# Designing a minibinder against a fungal NACHT-NTPase N-terminal domain, edit by edit

The target is the N-terminal domain of a NACHT-NTPase and P-loop NTPase family protein from the Fusarium sambucinum species complex. The binder is an 88-residue minibinder. All structures and binding outcomes here are computed predictions; none has been measured.

Target sequence: MENFPQVAQALQTLNGSVAGLNAAIQGGTQSDAGQVRVQMAADQVKQSLKYLNNCKSSIEEHPDEYQDDAKKNASGPCSGQIVASLSALAQGIENAHESFPDNVASELKSVLEEFEKVQSSWEQLAQDNGASADNHYPGLLPRLPQHLDGAFEKLGGR

Starting binder sequence: SDDFKKEPLDPEKLEKARKATKNYQDRFKKIYEEHGNDPKILKELSSSLIEYLEKYPVNKLVALYNEFRGDEDISNALKPVLQPKLDQ

Predicted structure:
């Protein structure tokens, strides 16, 4: 049984939207159709991040469950999937960023900035629970943007 | 290459499409509030909205999407129709 099933569902949704955004980038960004694909995929990622942030209250209302080592360590499959998808997105942006039209670059920068809000939203909860690793939710969630550091560097978000 | 042909949209036709799409989405939300746990009804409503939107050419759907990106209900209703047309 997965701990925090709402968070696990949000991460699965986010994983799909991140993979979809990378696929939109790989499909090409120079055409009008390609730019619309990126717009729609970027919006989907932002909606997935909003859903993830809305899940925080379910954890805050049950802090004793968040301290349970078995529940904290149950993020394994979700963490592997989302980390791989974020790493692939970062690589996709790094490989193609010089060819991005301005509107595509702006859309992607906006997505990266939304990931920084995830770090800010979850950082206090992670500190309160002594989180240090990606294999449980307190460590994973505030560190999601770290997997996009290369993309932030190329798009000028830091 | 991209075969998508860009046309300037008639503002009156764009507004009519906006109102029609919003009306379908409002009907969806109302029935969802009344029947929210029945995925069969939700699937039927989504199919009806998709069928309605399939009548629009891709350039009008793009203009409608750009106009209503800030409205998640409308933009999410457009995505299932627009994505396949972009891939053509």
């Amino acid at each position: 049984m997965e701990n925090f099933p709402q968070v696990a569902q949000a991460l699965q949704t986010l994983n799909g939207s991140v993979a979809g955004l990378n696929a939109a980038i790989q499909g090409g960004t120079q055409s009008d159709a390609g730019q619309v694909r990126v717009q729609m995929a970027a919006d989907q990622v932002k909606q997935s991040l909003k859903y993830l942030n809305n899940c925080k209250s379910s954890i805050e209302e049950h802090p004793d469950e968040y301290q349970d080592d078995a529940k904290k360590n149950a993020s394994g499959p979700c963490s592997g999937q989302i980390v791989a998808s974020l790493s692939a997105l970062a690589q996709g942006i790094e490989n193609a960023h010089e060819s991005f039209p301005d509107n595509v670059a702006s859309e992607l920068k906006s997505v990266l900035e939304e990931f920084e809000k995830v770090q800010s939203s979850w950082e206090q909860l992670a500190q309160d629970n002594g989180a240090s690793a990606d294999n449980h939710y307190p460590g994973l969630l505030p560190r999601l943007p770290q997997h996009l550091d290369g993309a932030f560097e190329k798009l000028g978000g830091r | 290459s991209d075969d998508f042909k860009k046309e300037p949209l008639d503002p009156e036709k764009l507004e009519k499409a906006r109102k029609a799409t919003k009306n379908y989405q409002d009907r969806f939300k109302k029935i969802y509030e009344e029947h929210g746990n029945d995925p069969k009804i939700l699937k039927e409503l989504s199919s009806s909205l998709i069928e309605y939107l399939e009548k629009y050419p891709v350039n009008k759907l793009v203009a409608l999407y750009n106009e209503f990106r800030g409205d998640e209900d409308i933009s999410n209703a457009l995505k299932p129709v627009l994505q396949p047309k972009l891939d053509q």

The site is mostly one helical face of the target. A33, V36 and M40 give it a greasy stripe. Around them sit polar Q39, Q44 and Q47, acidic D32 and D43, and basic R37 and K46. S31 lies in a loop at one end, and E107 comes from a separate helix. The starting binder meets this face with an N-terminal loop, helix 3, the loop after it, and helix 4. It is the first running best, and each step below is compared with the running best of the moment.

## Step 1: R to T at position 69

This edit changes a binder loop residue between helices 3 and 4. It is predicted to bind more weakly, so R69 stays. In the running best, R69 packs against the target's Q39 and forms salt bridges with D43 and E107. T69 is not placed reliably by the model. Threonine is short and uncharged, so it cannot replace those salt bridges, which probably explains the loss.

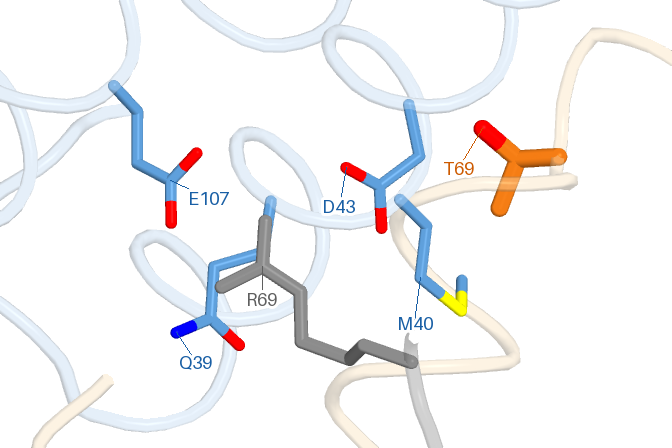
R to T at position 69, laid onto the earlier design's pose: old side chain gray, new one orange, and target residues Q39, M40, D43 and E107 blue. In every panel, a dashed line is a polar contact in that particular model; the discussion ignores those that don't recur across predictions.

## Step 2: V to Y at position 62, with R to L at position 69

One edit is on helix 3, the other in the loop after it. The pair ranks worse, and neither is kept. V62 packs on the target's V36, while R69 holds Q39, D43 and E107. Neither new side chain has a dependable position. Leucine has no charge to offer two acids, a likely part of the problem, but the share due to Y62 can't be separated.

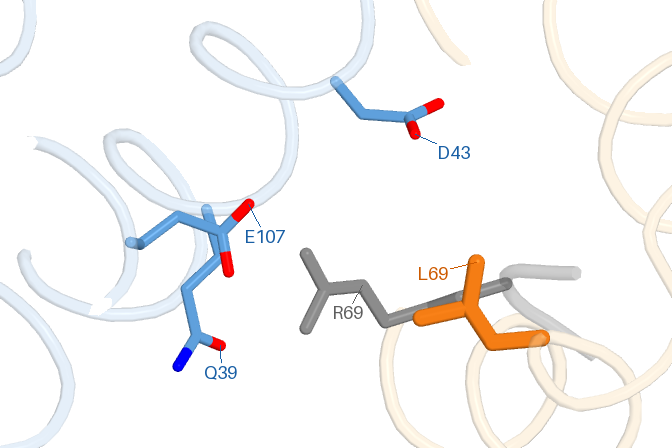
R to L at position 69, with target residues Q39, D43 and E107.

## Step 3: L to I at position 82

This single edit sits on helix 4. It is predicted to be advantageous, and I82 joins the running best. Both the old and new side chains pack on the target's M40, so the listed contacts don't explain the gain. Isoleucine is as greasy as leucine but branches closer to the backbone, so a better fit of shape is possible.

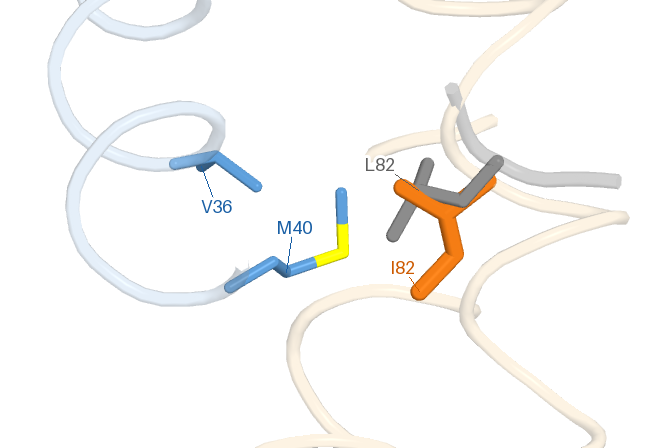
L to I at position 82, with target residues V36 and M40.

## Step 4: E to D at position 7, Y to F at position 65, and E to G at position 72

These edits fall in the N-terminal loop, helix 3 and helix 4. Together they are predicted to be badly damaging, and all are dropped. E7 has no steady contact with the target. Y65 packs on Q39 and M40 and hydrogen-bonds to D43; E72 packs on Q47 and pairs with K50. Phenylalanine lacks the hydroxyl needed for that hydrogen bond, and glycine has no side chain at all. Either loss could matter, and the step doesn't say which weighs more.

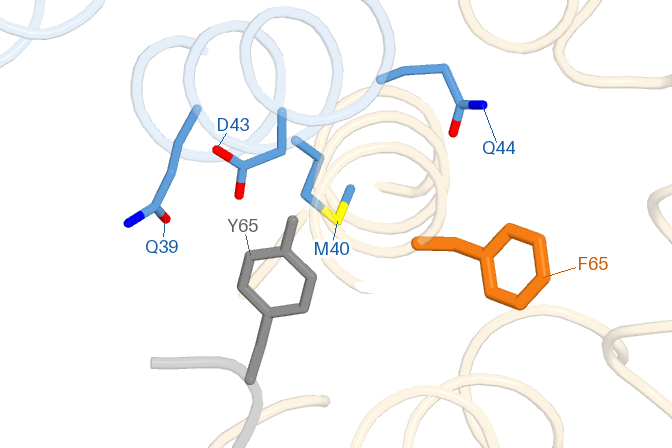
Y to F at position 65, laid onto the earlier design's pose, with target residues Q39, M40, D43 and Q44.

## Step 5: D to E at position 2, with D to N at position 3

Both edits are in the N-terminal loop. Predicted binding is about level with the running best, which stays unchanged. Neither residue has a steady target contact before or after, which fits the flat result.

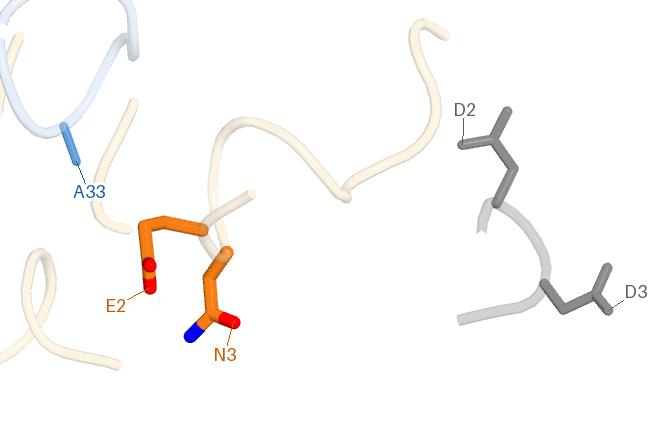
D to E at position 2 and D to N at position 3, with the old binder laid onto the new pose and target residue A33 drawn.

## Step 6: D to E at position 2

Here the position 2 edit is made alone. It is predicted to be tolerated, with no real change, and D2 is retained. Glutamate keeps the negative charge and is only slightly longer. In this version of the design, neither side chain settles against the target.

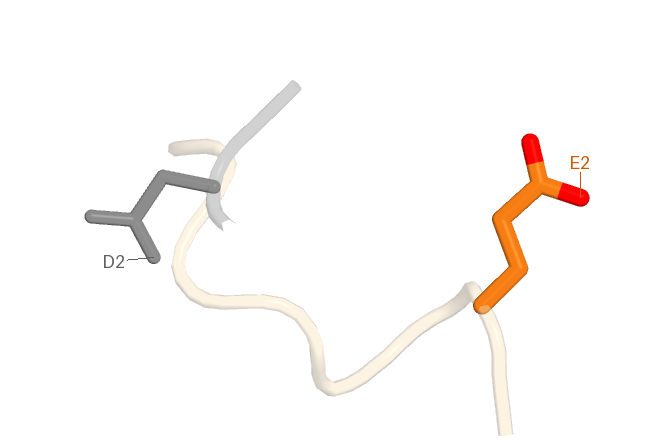
D to E at position 2, with the old binder laid onto the new pose; no target residue is close enough to be drawn.

## Step 7: S to D at position 47, with L to F at position 49

Both edits are on helix 2, away from the target. The pair is expected to enhance affinity, and both changes are carried forward. No steady target contact exists at either position, old or new, so the contacts leave this gain unexplained. Nor can it be assigned to one edit.

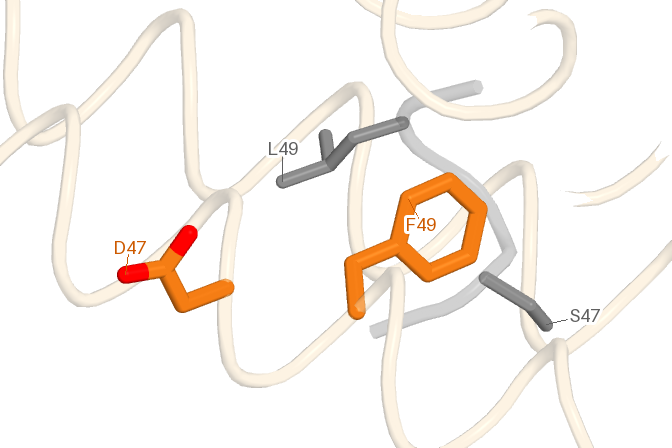
S to D at position 47 and L to F at position 49, with the old binder laid onto the new pose; no target residue is close enough to be drawn.

## Step 8: N to E at position 66, E to Y at position 72, and N to H at position 76

The first edit is on helix 3, the other two on helix 4. Together they rank better, and all three enter the running best. E66 keeps the hydrogen bond to Q39 that N66 made, and Y72 still packs on Q47, now with a broad aromatic ring. H76 loses N76's hydrogen bond to Q47. Elsewhere, D2 now packs on S31 and forms a salt bridge with R37, and the backbone of K6 hydrogen-bonds to D32, while L86 no longer packs on R37. The new contacts in the N-terminal loop may contribute, but no single edit can claim the credit.

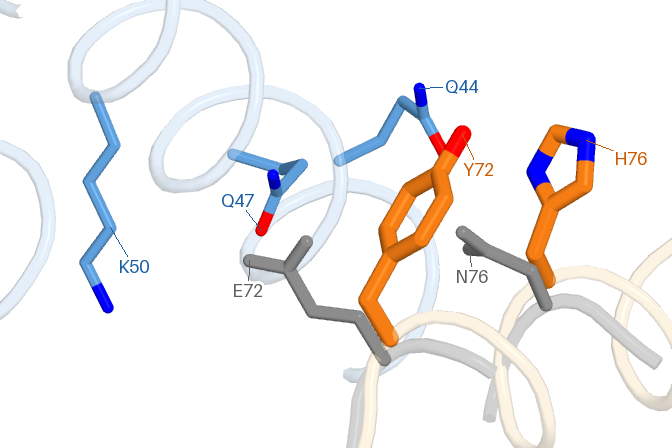
E to Y at position 72 and N to H at position 76, with target residues Q44, Q47 and K50.

## Step 9: L to Y at position 86

This edit is near the end of helix 4. It is predicted to bind far more weakly, so L86 remains. Y86 still packs on A33 and V36, but the backbone hydrogen bond to R37 is gone. So are D2's contacts with S31 and R37, and F4's packing on A33. Tyrosine is bulkier than leucine and probably doesn't fit here without disturbing its neighbors.

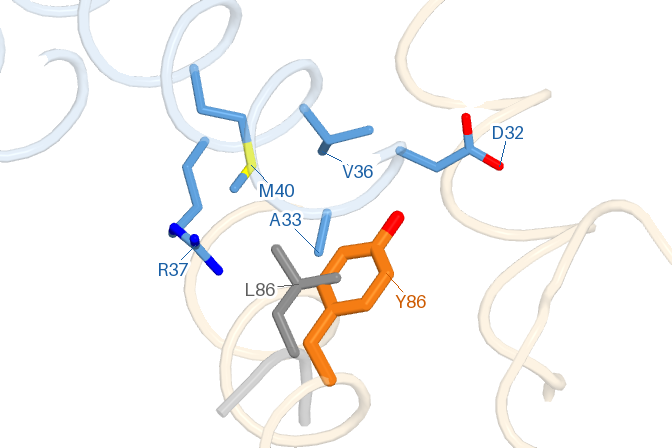
L to Y at position 86, with target residues D32, A33, V36, R37 and M40.

## Step 10: K to L at position 5

The edit is in the N-terminal loop. It is expected to reduce affinity, and K5 is kept. On paper, L5 gains: it packs on D32 and A33, where K5 only grazes D32. D2 also picks up hydrogen bonds to the backbone of D32 and A33. In exchange, D2 loses its salt bridge with R37 and F4 loses its packing on D32 and A33. The likely reading is that leucine takes over space F4 was using.

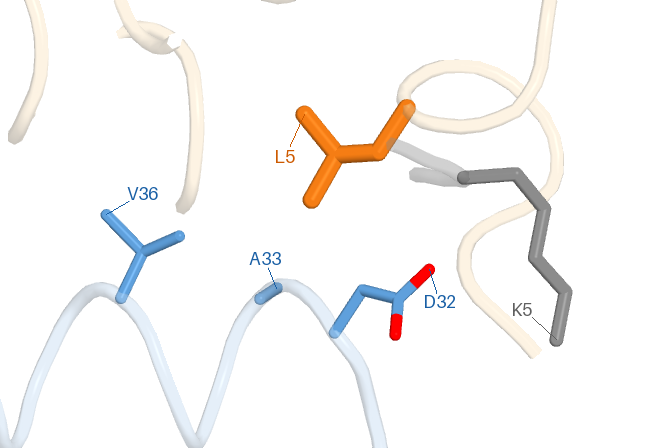
K to L at position 5, with target residues D32, A33 and V36.

## Step 11: K to E at position 5, with V to E at position 62

One edit is in the N-terminal loop, the other on helix 3. The pair ranks far worse and is rejected. K5 lies near acidic D32, and V62 packs on V36. Neither glutamate is modelled with confidence. A negative charge suits neither an acidic neighbor nor a greasy one, so both edits are plausible culprits.

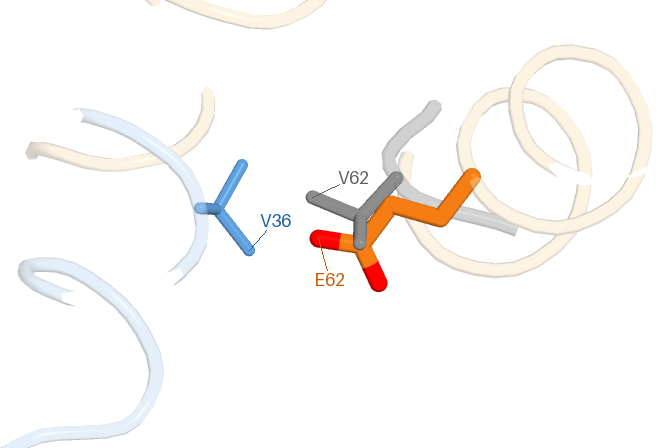
V to E at position 62, with target residue V36.

## Step 12: Y to R at position 65, R to S at position 69, and L to F at position 86

These edits span helix 3, the following loop and helix 4. The trio is predicted to be severely damaging, and the running best stands. It puts at risk Y65's contacts with Q39, M40 and D43, R69's salt bridges with D43 and E107, and L86's packing on A33 and V36. None of the replacements is placed reliably. Serine is too small and uncharged to do arginine's job, though three simultaneous changes hide each one's share.

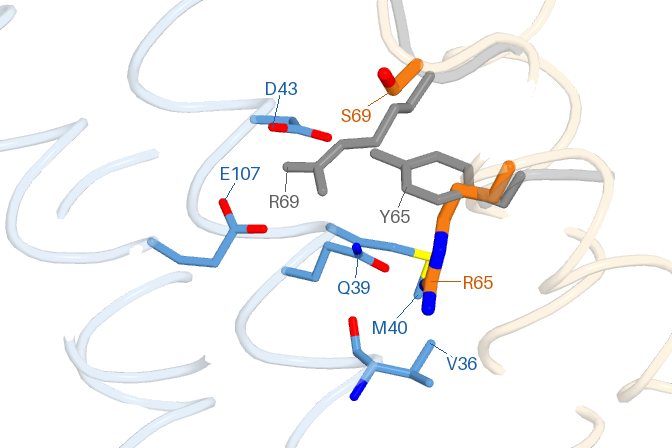
Y to R at position 65 and R to S at position 69, laid onto the earlier design's pose, with target residues V36, Q39, M40, D43 and E107.

## Step 13: F to L at position 4

This edit is in the N-terminal loop. It is predicted to bind worse, so F4 stays. F4 packs on D32 and A33; L4 keeps only D32. D2's salt bridge with R37 and K6's backbone hydrogen bond to D32 also disappear, although L86 regains packing on R37. Leucine is smaller and lacks the aromatic ring, so it probably covers this corner less well.

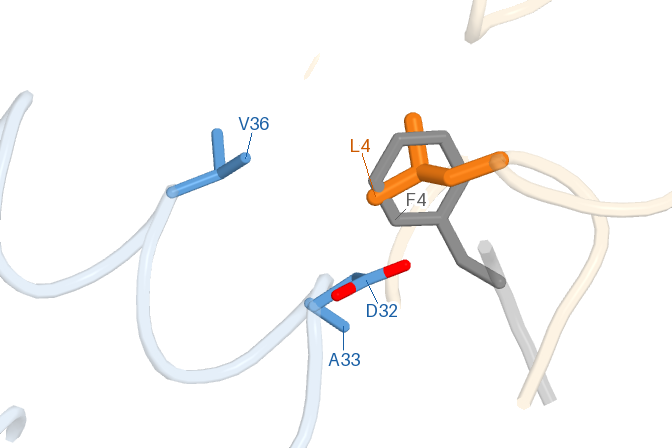
F to L at position 4, with the old binder laid onto the new pose and target residues D32, A33 and V36 drawn.

## Step 14: S to L at position 1, D to H at position 2, and Y to N at position 72

Two edits are at the N-terminus and one is on helix 4. The combination ranks worse and isn't adopted. S1 only grazes the target, but D2 packs on S31 and pairs with R37, and Y72 packs on Q47. All three replacements lack steady contacts. K79 gains a hydrogen bond to Q47 and L86 packs on R37, evidently without making up the difference. Histidine cannot supply aspartate's negative charge to R37, one probable cost among several.

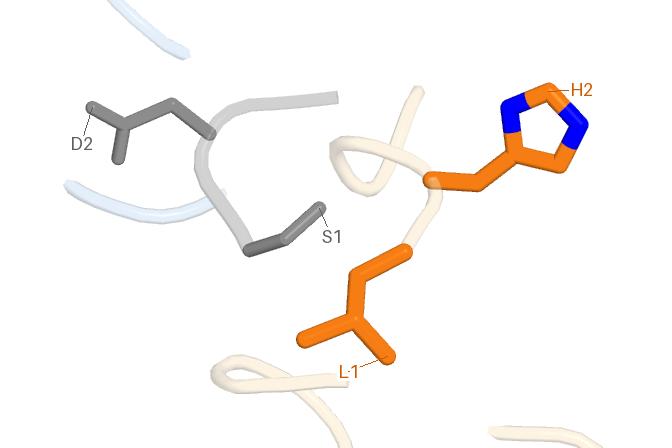
S to L at position 1 and D to H at position 2, with the old binder laid onto the new pose; no target residue is close enough to be drawn.

## Step 15: V to L at position 62, with D to Q at position 87

The edits are on helix 3 and at the end of helix 4. Predicted binding falls sharply, and both are discarded. L62 still packs on V36. Q87 only brushes R37, where D87 forms a salt bridge, and D2 and K6 lose their contacts with S31, R37 and D32. Glutamine is uncharged, so losing the pairing with R37 is a reasonable suspect, but the larger L62 isn't cleared.

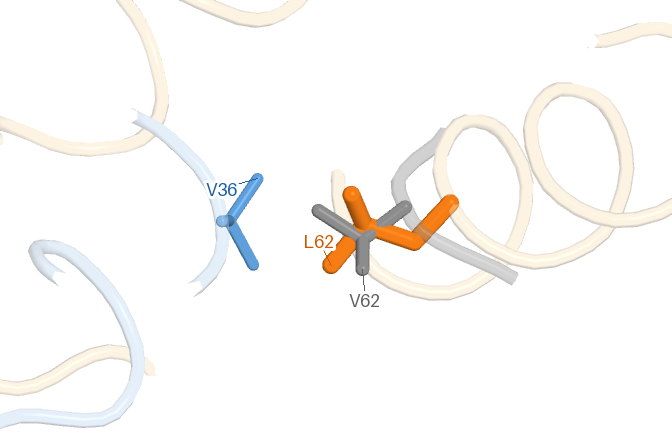
V to L at position 62, with target residue V36.

## Step 16: F to M at position 4, K to H at position 6, and L to K at position 86

Two edits are in the N-terminal loop and one is on helix 4. As a set they are predicted to be highly damaging, and none is kept. F4 and L86 both pack on A33, L86 also covers V36, and K6 packs on D32. No new side chain has a trustworthy position. Lysine brings a positive charge to a greasy patch beside R37, a poor match that may account for part of the drop.

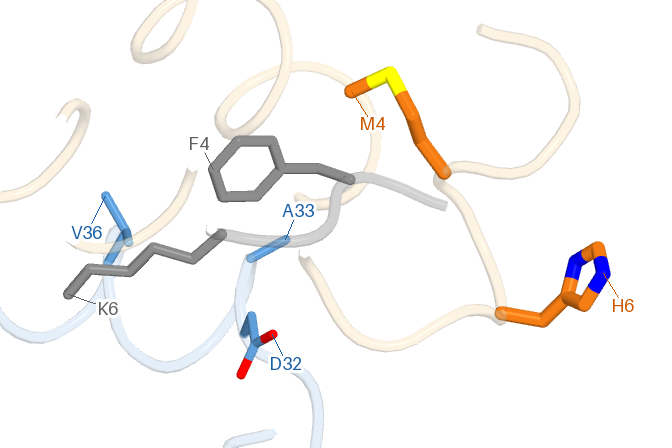
F to M at position 4 and K to H at position 6, with target residues D32, A33 and V36.

## Step 17: R to D at position 69, with Y to R at position 72

The edits are in the loop after helix 3 and on helix 4. Together they rank far worse, and the running best holds. R69 pairs with D43 and E107, despite having the like charge of K46 nearby, and Y72 packs on Q47. Neither replacement is confidently placed. Aspartate would set a negative charge against two acids, so repulsion is a likely contributor; R72's part is unresolved.

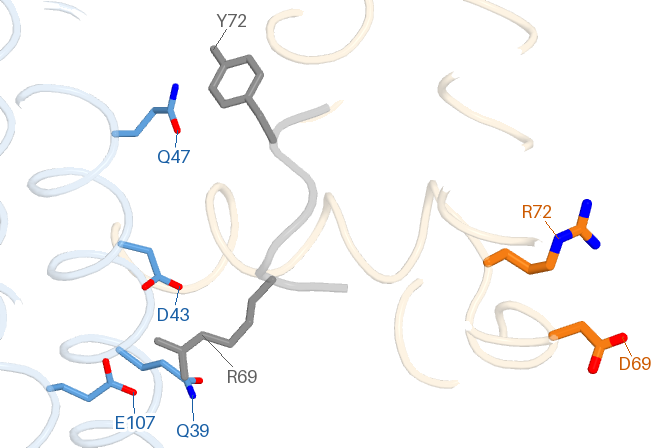
R to D at position 69 and Y to R at position 72, laid onto the earlier design's pose, with target residues Q39, D43, Q47 and E107.

## Step 18: D to N at position 3

This N-terminal loop edit is made alone. It is predicted to be neutral, and D3 is kept. Neither side chain has a steady contact with the target, so losing the charge appears to matter little.

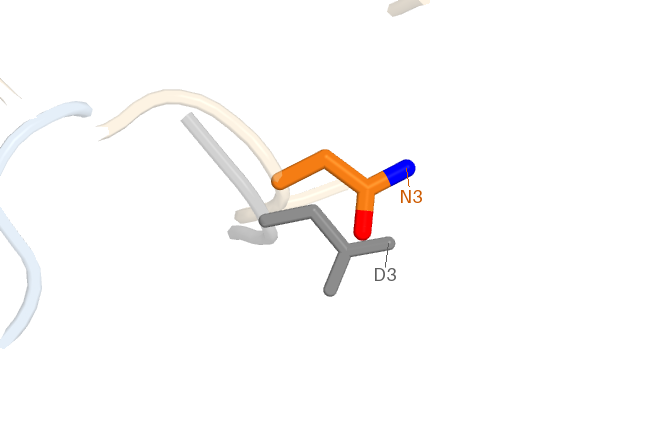
D to N at position 3; no target residue is close enough to be drawn.

## The overall best design

The best design is the one standing after step 8. It carries I82, D47, F49, E66, Y72 and H76, and is predicted to bind far more tightly than the starting binder.

Final binder sequence: SDDFKKEPLDPEKLEKARKATKNYQDRFKKIYEEHGNDPKILKELSDSFIEYLEKYPVNKLVALYEEFRGDYDISHALKPVIQPKLDQ

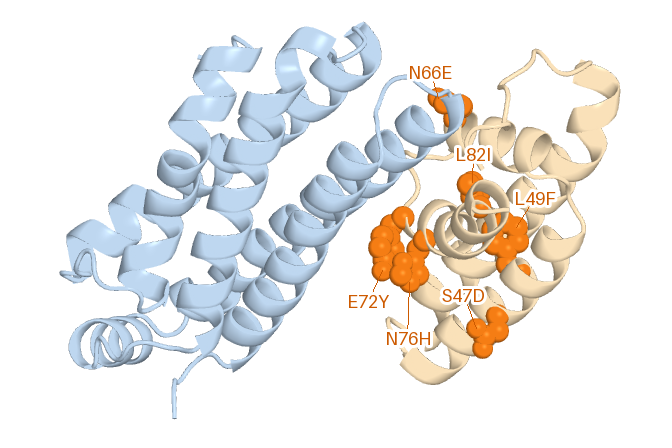
The whole final complex, target pale blue and binder pale orange, with the side chains that differ from the start as orange spheres.

## What this target wants from a binder

The predictions favor a greasy core ringed by matched charges. Against A33, V36 and M40, they favor L86, V62 and I82. Tyrosine at position 86 is harmful on its own; every replacement tried at 62 ranks worse, though always alongside another edit. F4 is worth keeping at the D32 and A33 corner, since leucine alone weakens predicted binding.

Arginine at position 69 has the clearest charged role, facing D43 and E107. Threonine fails there alone, and leucine, serine and aspartate fail in combinations. Acids at positions 2 and 87 suit R37, although losing them was tested only alongside other edits. Y65 appears valuable for joining greasy packing to a hydrogen bond with D43, with the same caveat. Y72 against Q47 belongs to a successful set, but its own contribution is unproven.

The predictions advise against acids facing D43 and E107, charge against the greasy stripe, and new bulk that displaces F4 or L86. Position 3 looks free to vary, and the helix 2 pair is a reminder that edits away from the interface can also change the predicted outcome.